# A helical minibinder against a Nudix hydrolase domain-containing protein

The starting design is a 69-residue minibinder that lays its first helix across the target, a Nudix hydrolase domain-containing protein, with support from its second helix.

Target sequence: MFVLAWVTLEGEQKRKLGDGGKVVFVEHPKRGWEIPGGHLEPGETPEQALLRELKEETGLDGIIRHWNKEYYPKGWVAHVTTQVAEPEQWSVNDDKVRTVKWWDEIPPLIEWTREEFSDLTDWCFNL

Starting binder: NPPDDDAPMDDDDMMRMGRKILMLKKRMAERGASPEMEELLREIERLFEEGKGANKAERLYQRLLALLQ

Backbone model:
């Protein structure tokens, strides 16, 4: 089972990517731009795994607002809000993360698809 | 990696294949699905549910993609 974080800034009006919204992405050296996440470790809850992966990959803390348990088979997506808008330096503790960035549009992709992120931005907008 | 039905899917294989299954279903819904496409998808889903056959699942995926072109 895997967990993924759709991270937005707390207190902002909801907007879609490409329409004024912003979401945190992480750049993998081989897979390209993706959203923070990973697999549960033994004994973790989905919430523990999500917040651990988010912290490791971006240095962010956040609050889980909603879960999408139905979009991916054997994987969940969380809407997470964070209070950190633009740190001077991202605190990354994961050697598979090349870059961390707020994107206001779907970034250029390698392995992931535009359809996935279009569906997730729509899902989050309608919460 | 050996192409056989018993090769386990690791965590990365499982995430990748789950995402591929999702995208296959969307494209089949958009373009219409033949009985052959549905049979291929059922076999891919069976391997995914069992967590086995990473290489076989990938070959079936590529065959199903070719039918959707």
């Amino acid at each position: 089972m895997f967990v993924l974080a759709w991270v937005t800034l707390e207190g902002e009006q909801k907007r879609k990517l490409g329409d004024g919204g912003k979401v945190v992405f992480v750049e993998h050296p081989k897979r390209g731009w993706e959203i923070p996440g990973g697999h549960l470790e033994p004994g973790e809850t989905p919430e523990q795994a999500l917040l651990r992966e988010l912290k490791e990959e971006t240095g962010l803390d956040g609050i889980i607002r909603h879960w999408n348990k139905e979009y991916y088979p054997k994987g969940w997506v969380a809407h997470v809000t964070t209070q950190v808008a633009e740190p001077e330096q991202w605190s990354v503790n994961d050697d598979k993360v090349r870059t961390v960035k707020w994107w206001d549009e779907i970034p250029p992709l390698i392995e992931w698809t535009r359809e996935e992120f279009s569906d997730l931005t729509d899902w989050c907008f309608n919460l | 990696n050996p192409p056989d039905d018993d090769a386990p899917m690791d965590d990365d294989d499982m995430m990748r294949m789950g995402r591929k299954i999702l995208m296959l279903k969307k494209r089949m819904a958009e373009r219409g699905a033949s009985p052959e496409m549905e049979e291929l998808l059922r076999e891919i889903e069976r391997l995914f549910e069992e967590g086995k056959g990473a290489n076989k699942a990938e070959r079936l995926y590529q065959r199903l993609l070719a039918l959707l072109q």

Along the first helix, binder Asp11, Met15 and Leu22 meet the target's aromatic side chains, while binder Arg16, Arg19 and Lys26 pair with its acidic ones. From the second helix, binder Phe48 reaches the target loop carrying Pro73 and Lys74.

All structures and outcomes here are computed predictions, with no affinity measurements behind them. Each variant carries mutations in the binder and is compared with its parent, the best design so far.

## 1. Asp12→Glu, Arg19→Glu and Leu22→Ala

Asp12 has no lasting partner, and Leu22 rests against target Tyr71 and Tyr72. Arg19 lies against target Tyr72 and Trp112, forms salt bridges with Glu111 and Glu116, and donates a hydrogen bond to the Glu111 backbone.

The variant underperforms badly in silico, and no reliable bound arrangement emerges. Placing a carboxylate beside two target glutamates is a likely cause, although the shorter side chain at position 22 may contribute.

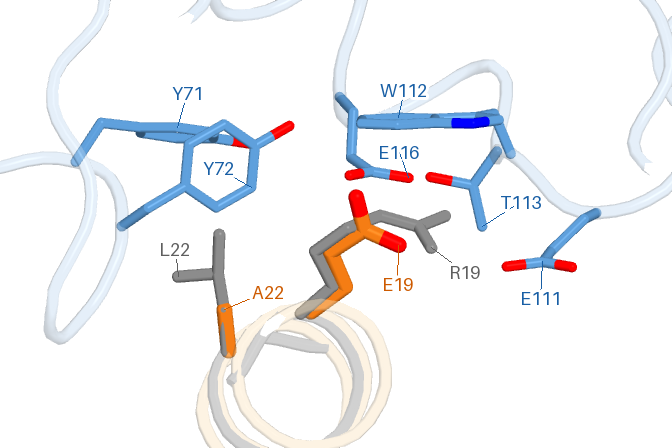
Arg19→Glu and Leu22→Ala overlaid on the parent's pose, with old side chains gray, new ones orange, and target Tyr71, Tyr72, Glu111, Trp112 and Glu116 blue. Each close-up shows one of several predicted models, with close polar atoms joined by dashes; some don't hold up in repeat predictions, and the text doesn't count them.

## 2. Gly18→Ala and Phe48→His

Gly18 only grazes target Pro73. Phe48 covers target Pro73 and Lys74, with a backbone hydrogen bond to the latter.

The pair is predicted to be helpful, and this variant becomes the parent. Ala18 nestles against target Phe2 and Pro73. His48 keeps both loop contacts without the hydrogen bond, and binder Asp11 loses its backbone hydrogen bond to target His39. Alanine plausibly fills a small gap and steadies the helix, but neither mutation is tested alone.

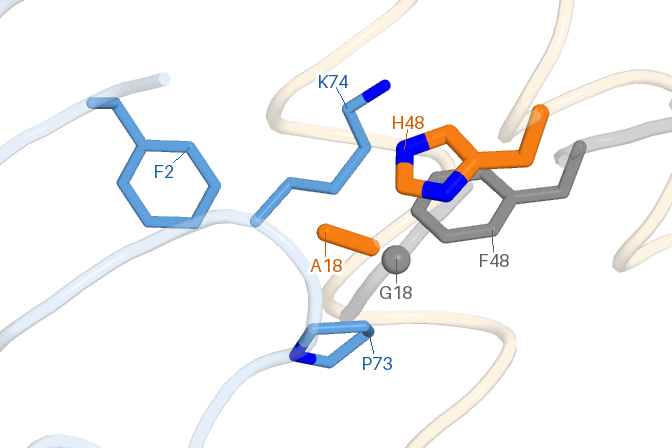
Gly18→Ala and Phe48→His beside target Phe2, Pro73 and Lys74.

## 3. Arg16→Leu and Ala18→Lys

Arg16 forms a salt bridge with target Glu111, while Ala18 sits against target Phe2 and Pro73.

In silico, this combination falls far below the parent and cannot be placed on the target with confidence. Leucine cannot keep the ion pair, and a long, charged lysine probably fits poorly where a methyl group sat.

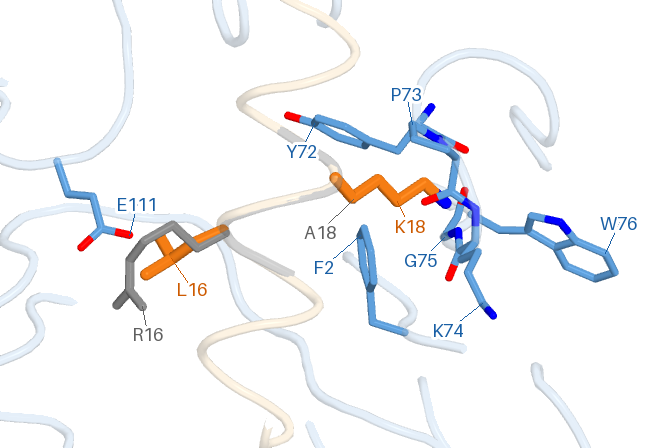
Arg16→Leu and Ala18→Lys overlaid on the parent's pose, near target Phe2, Tyr72, Pro73 and Glu111.

## 4. Arg19→Glu, Lys26→Leu and Glu30→Thr

Arg19 bridges target Glu111 and Glu116, and in this parent Lys26 bridges target Glu115 and Asp119. Glu30 lies close to the like charge of target Glu115.

The mutations are predicted to be very harmful, leaving no dependable pose. Any relief of repulsion at position 30 seems to be outweighed by removing two positive charges, and adding a negative one, opposite an acidic surface.

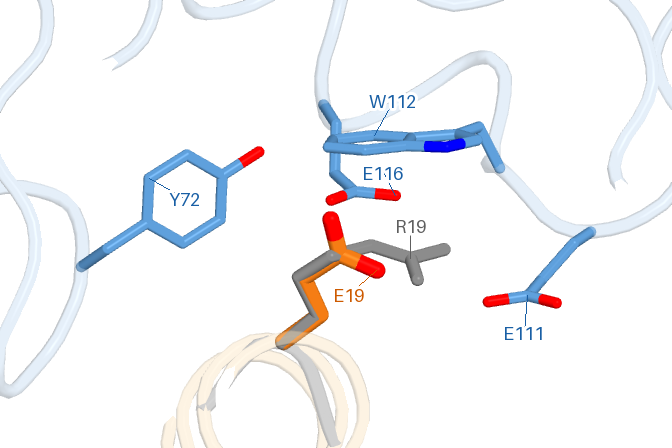
Arg19→Glu overlaid on the parent's pose, among target Tyr72, Glu111, Trp112 and Glu116.

## 5. Arg19→Ile and Leu22→Met

Besides pairing with glutamates, Arg19 touches target Tyr72 and Trp112. One helical turn along, Leu22 meets target Tyr71 and Tyr72.

This variant underperforms by a wide margin in silico, and its position on the target is uncertain. Isoleucine offers hydrocarbon to the rings but nothing to the glutamates, which probably matters more than the conservative change to methionine.

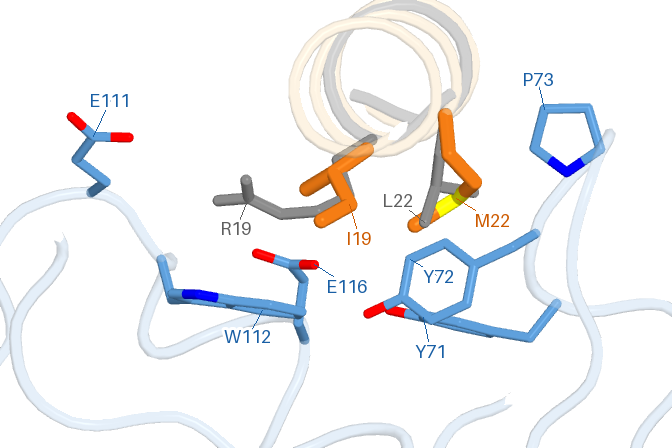
Arg19→Ile and Leu22→Met with target Tyr71, Tyr72, Glu111, Trp112 and Glu116.

## 6. Lys26→Asn and His48→Met

Lys26 reaches Glu115 and Asp119 on a target helix, while His48 leans on target Pro73 and Lys74.

The predicted effect is severely harmful. Asn26 finds no stable partner, and Met48 retains only target Lys74. Binder Ile21 also loses its contact with target Pro73. Asparagine appears to lack both the reach and the charge of lysine, though thinner coverage of the proline could share the blame.

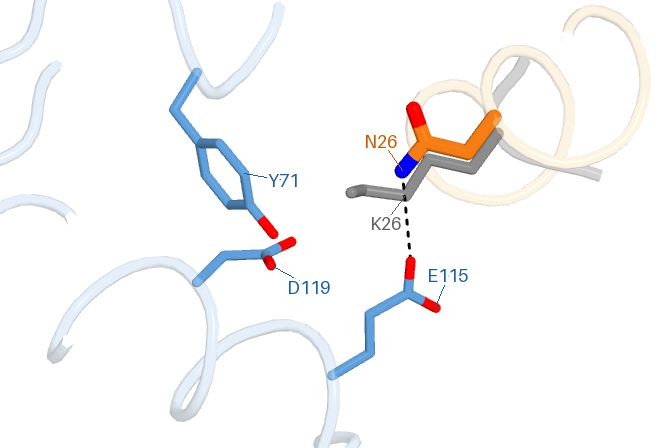
Lys26→Asn near target Tyr71, Glu115 and Asp119.

## 7. Asp11→Glu and Arg19→Lys

Asp11 touches target His39. Arg19 holds target Glu116 and both the side chain and backbone of Glu111.

The variant underperforms in silico, though less drastically than the earlier ones that replace Arg19. Glu11 gains a backbone hydrogen bond to target His39. Lys19 keeps target Tyr72, Trp112 and Glu116 but lets go of Glu111. Elsewhere, binder Asp12 loses a salt bridge to target Arg31, and binder Met15 parts from target Trp112. Positive charge seems to do part of the job, while arginine's broad guanidinium group can engage more partners at once.

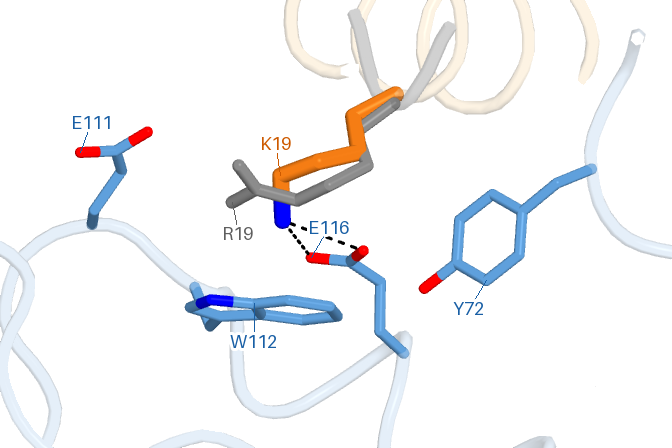
Arg19→Lys among target Tyr72, Glu111, Trp112 and Glu116.

## 8. Met14→Trp, Met15→Val and Arg19→Phe

Met14 lies along target Lys74, and Met15 contacts target Phe2, His39 and Trp112. Arg19 spans the neighboring rings and glutamates.

Together the mutations are predicted to be highly harmful, and no convincing complex results. Phenylalanine might suit the rings, but it cannot supply arginine's polar bonds. The effects of reshaping positions 14 and 15 cannot be separated from that loss.

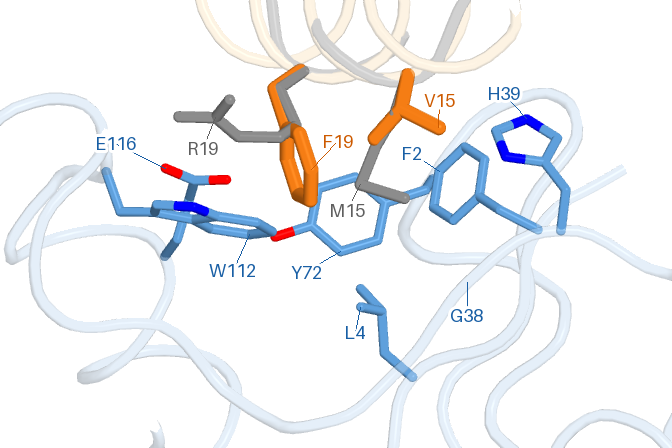
Arg19→Phe and Met15→Val overlaid on the parent's pose, with target Phe2, His39, Tyr72, Trp112 and Glu116.

## 9. Asp11→Ser and Arg19→Leu

Asp11 sits against target His39, and Arg19 ties target Glu111 and Glu116 to the binder's first helix.

The parent far outperforms this variant in silico. With no trustworthy pose, new contacts cannot be assigned, but leucine presumably leaves the glutamates without a countercharge. Losing the aspartate may add to the cost.

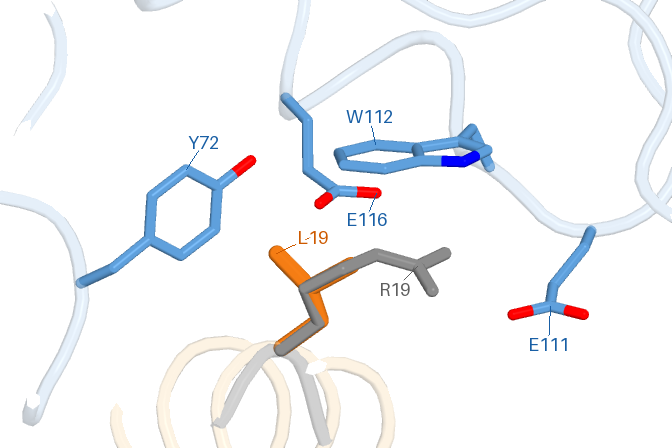
Arg19→Leu overlaid on the parent's pose, beside target Tyr72, Glu111, Trp112 and Glu116.

## 10. Asp11→Ser and Lys26→Arg

These sites lie toward opposite ends of the interface, Asp11 at target His39 and Lys26 at target Glu115 and Asp119.

The pair is predicted to be very harmful. Ser11 still touches target His39, and Arg26 bridges to target Asp119 while touching Glu115 without a salt bridge. Binder Met15 loses target His39, and binder Glu49 loses an ion pair with target Lys74. These scattered losses suggest a shift in seating, but do not fully explain so large an effect.

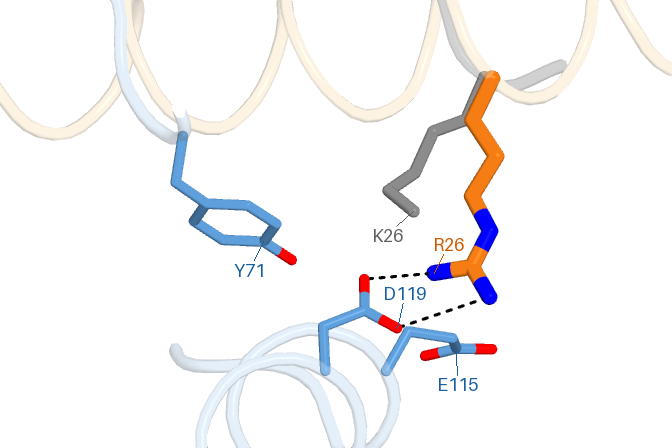
Lys26→Arg beside target Tyr71, Glu115 and Asp119.

## 11. Asp11→Phe and Arg27→Ala

Asp11 contacts only target His39, while Arg27 forms a salt bridge with target Glu115.

In silico, the variant underperforms heavily. Phe11 spreads across target Phe2, Gly37, Gly38 and His39, but binder Met15 loses its hold on that histidine, and Ala27 makes no lasting contact. The ring may crowd the methionine, or the missing ion pair may dominate. A larger footprint at one position need not improve the whole design.

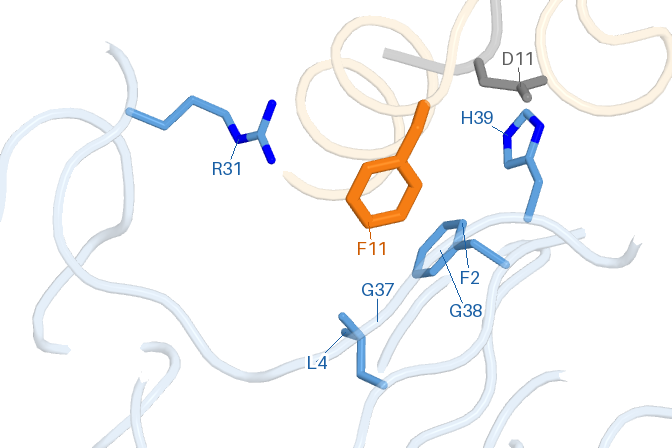
Asp11→Phe with target Phe2, Gly37, Gly38 and His39.

## 12. Asp11→Val and Lys26→Arg

In the parent, Asp11 adjoins target His39, and Lys26 pairs with target Glu115 and Asp119.

These mutations are predicted to be strongly harmful, and the binding mode is unresolved. Valine is a poor helix former, and arginine may fit less well than lysine. Both variants containing Arg26 also replace Asp11, so the cause remains ambiguous.

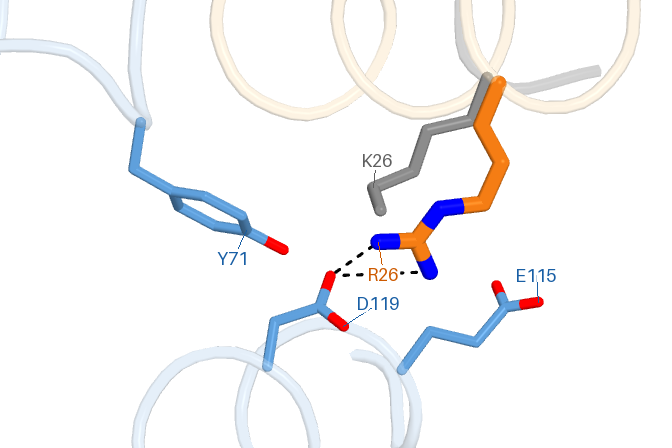
Lys26→Arg shown with target Tyr71, Glu115 and Asp119.

## 13. Met15→Ile, Arg19→Asp and Met23→Ile

Met15 occupies the patch formed by target Phe2, His39 and Trp112. Arg19 pairs with target Glu111 and Glu116, and Met23 rests on target Glu115.

The variant greatly underperforms in silico and settles into no clear pose. Aspartate is short and carries the same charge as the glutamates it would face, making it the likeliest cause. The result says little about either isoleucine.

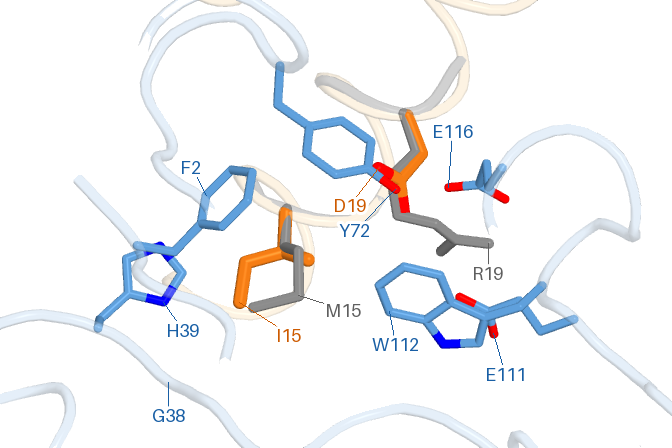
Arg19→Asp and Met15→Ile overlaid on the parent's pose, with target Phe2, His39, Glu111, Trp112 and Glu116.

## 14. Met15→Ile, Arg16→Leu and Ile21→Phe

Met15 meets the target's aromatic patch, Arg16 pairs with target Glu111, and Ile21 lies against target Pro73.

The prediction is that this set is very harmful, with no well-defined complex to inspect. Loss of the Arg16 salt bridge is one plausible reason, and a bulky ring pressing on the proline loop is another.

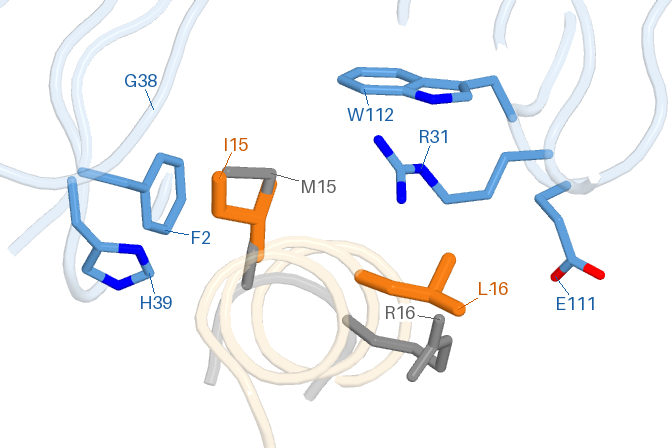
Met15→Ile and Arg16→Leu near target Phe2, His39, Glu111 and Trp112.

## 15. Met15→Ile, Leu22→Val and Met28→Ile

Met15 touches target Phe2, His39 and Trp112, and Leu22 touches target Tyr71 and Tyr72. Met28 has no regular contact with the target.

This variant outperforms the parent in silico and takes its place. Ile15 and Val22 keep the same partners, Ile28 stays out of the interface, and binder Arg19 adds close packing against target Glu111. Compact, branched side chains may let the helix sit more snugly, although no single mutation can be credited. The result also suggests that Ile15 was not the main liability in variants 13 and 14.

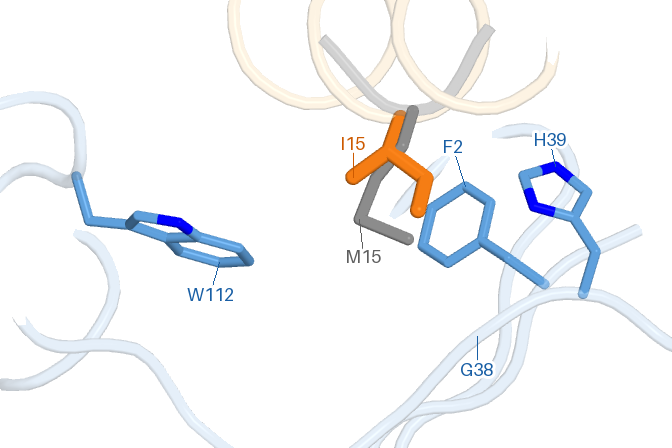
Met15→Ile among target Phe2, Gly38, His39 and Trp112.

## 16. Lys20→His, Arg27→Gly and Glu30→Lys

In the new parent, none of Lys20, Arg27 and Glu30 engages the target consistently.

The mutations are predicted to be harmless but bring no clear gain, so the parent is retained. The replacements also lack lasting contacts, which probably explains the tolerance. Binder Arg16 loses its salt bridge to target Glu111, suggesting that this ion pair is dispensable in this setting.

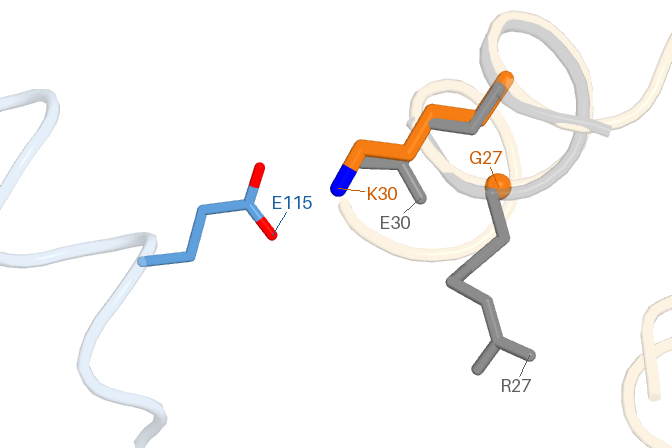
Arg27→Gly and Glu30→Lys with target Glu115.

## The resulting design and the target's preferences

The best design overall is variant 15, which far outperforms the starting binder in silico and has a well-defined predicted interface. It carries Met15→Ile, Gly18→Ala, Leu22→Val, Met28→Ile and Phe48→His.

Final binder: NPPDDDAPMDDDDMIRMARKIVMLKKRIAERGASPEMEELLREIERLHEEGKGANKAERLYQRLLALLQ

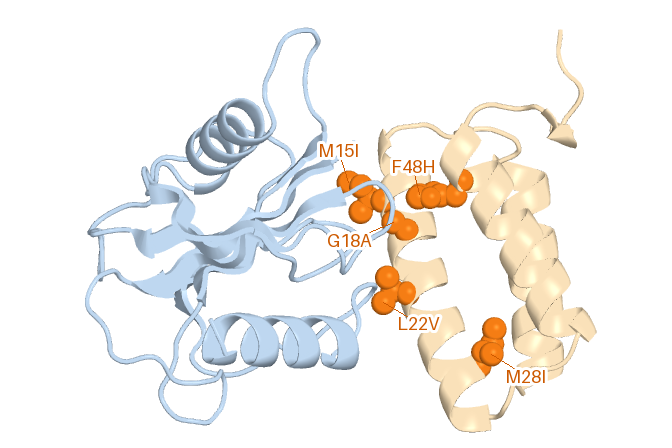
The final complex, with the target pale blue, the binder pale orange and side chains that differ from the start as orange spheres.

The predictions favor a helix that offers compact hydrophobic groups to the target's rings and positive charges to its acids. Binder Arg19 appears central because it serves both, lying against target Tyr72 and Trp112 while bonding to Glu111 and Glu116. Every variant replacing it underperforms, the one with lysine least, although all carry other mutations too.

Around this arginine, the favored binder has Ile15 against target Phe2, His39 and Trp112, a small Ala18 against Phe2 and Pro73, and Val22 against Tyr71 and Tyr72. Binder Met14, Ile21 and His48 cover the target's Pro73–Lys74 loop. Complementary charges complete the interface, with binder Lys26 at target Asp119, binder Arg16 at target Glu111 and binder Asp12 at target Arg31.

The predictions argue against acidic or hydrophobic residues at binder position 19 and, more tentatively, against bulk at 18 or 21 and against replacing Asp11, Arg16 or Lys26. Positions 20, 27 and 30 appear to tolerate change in the final design.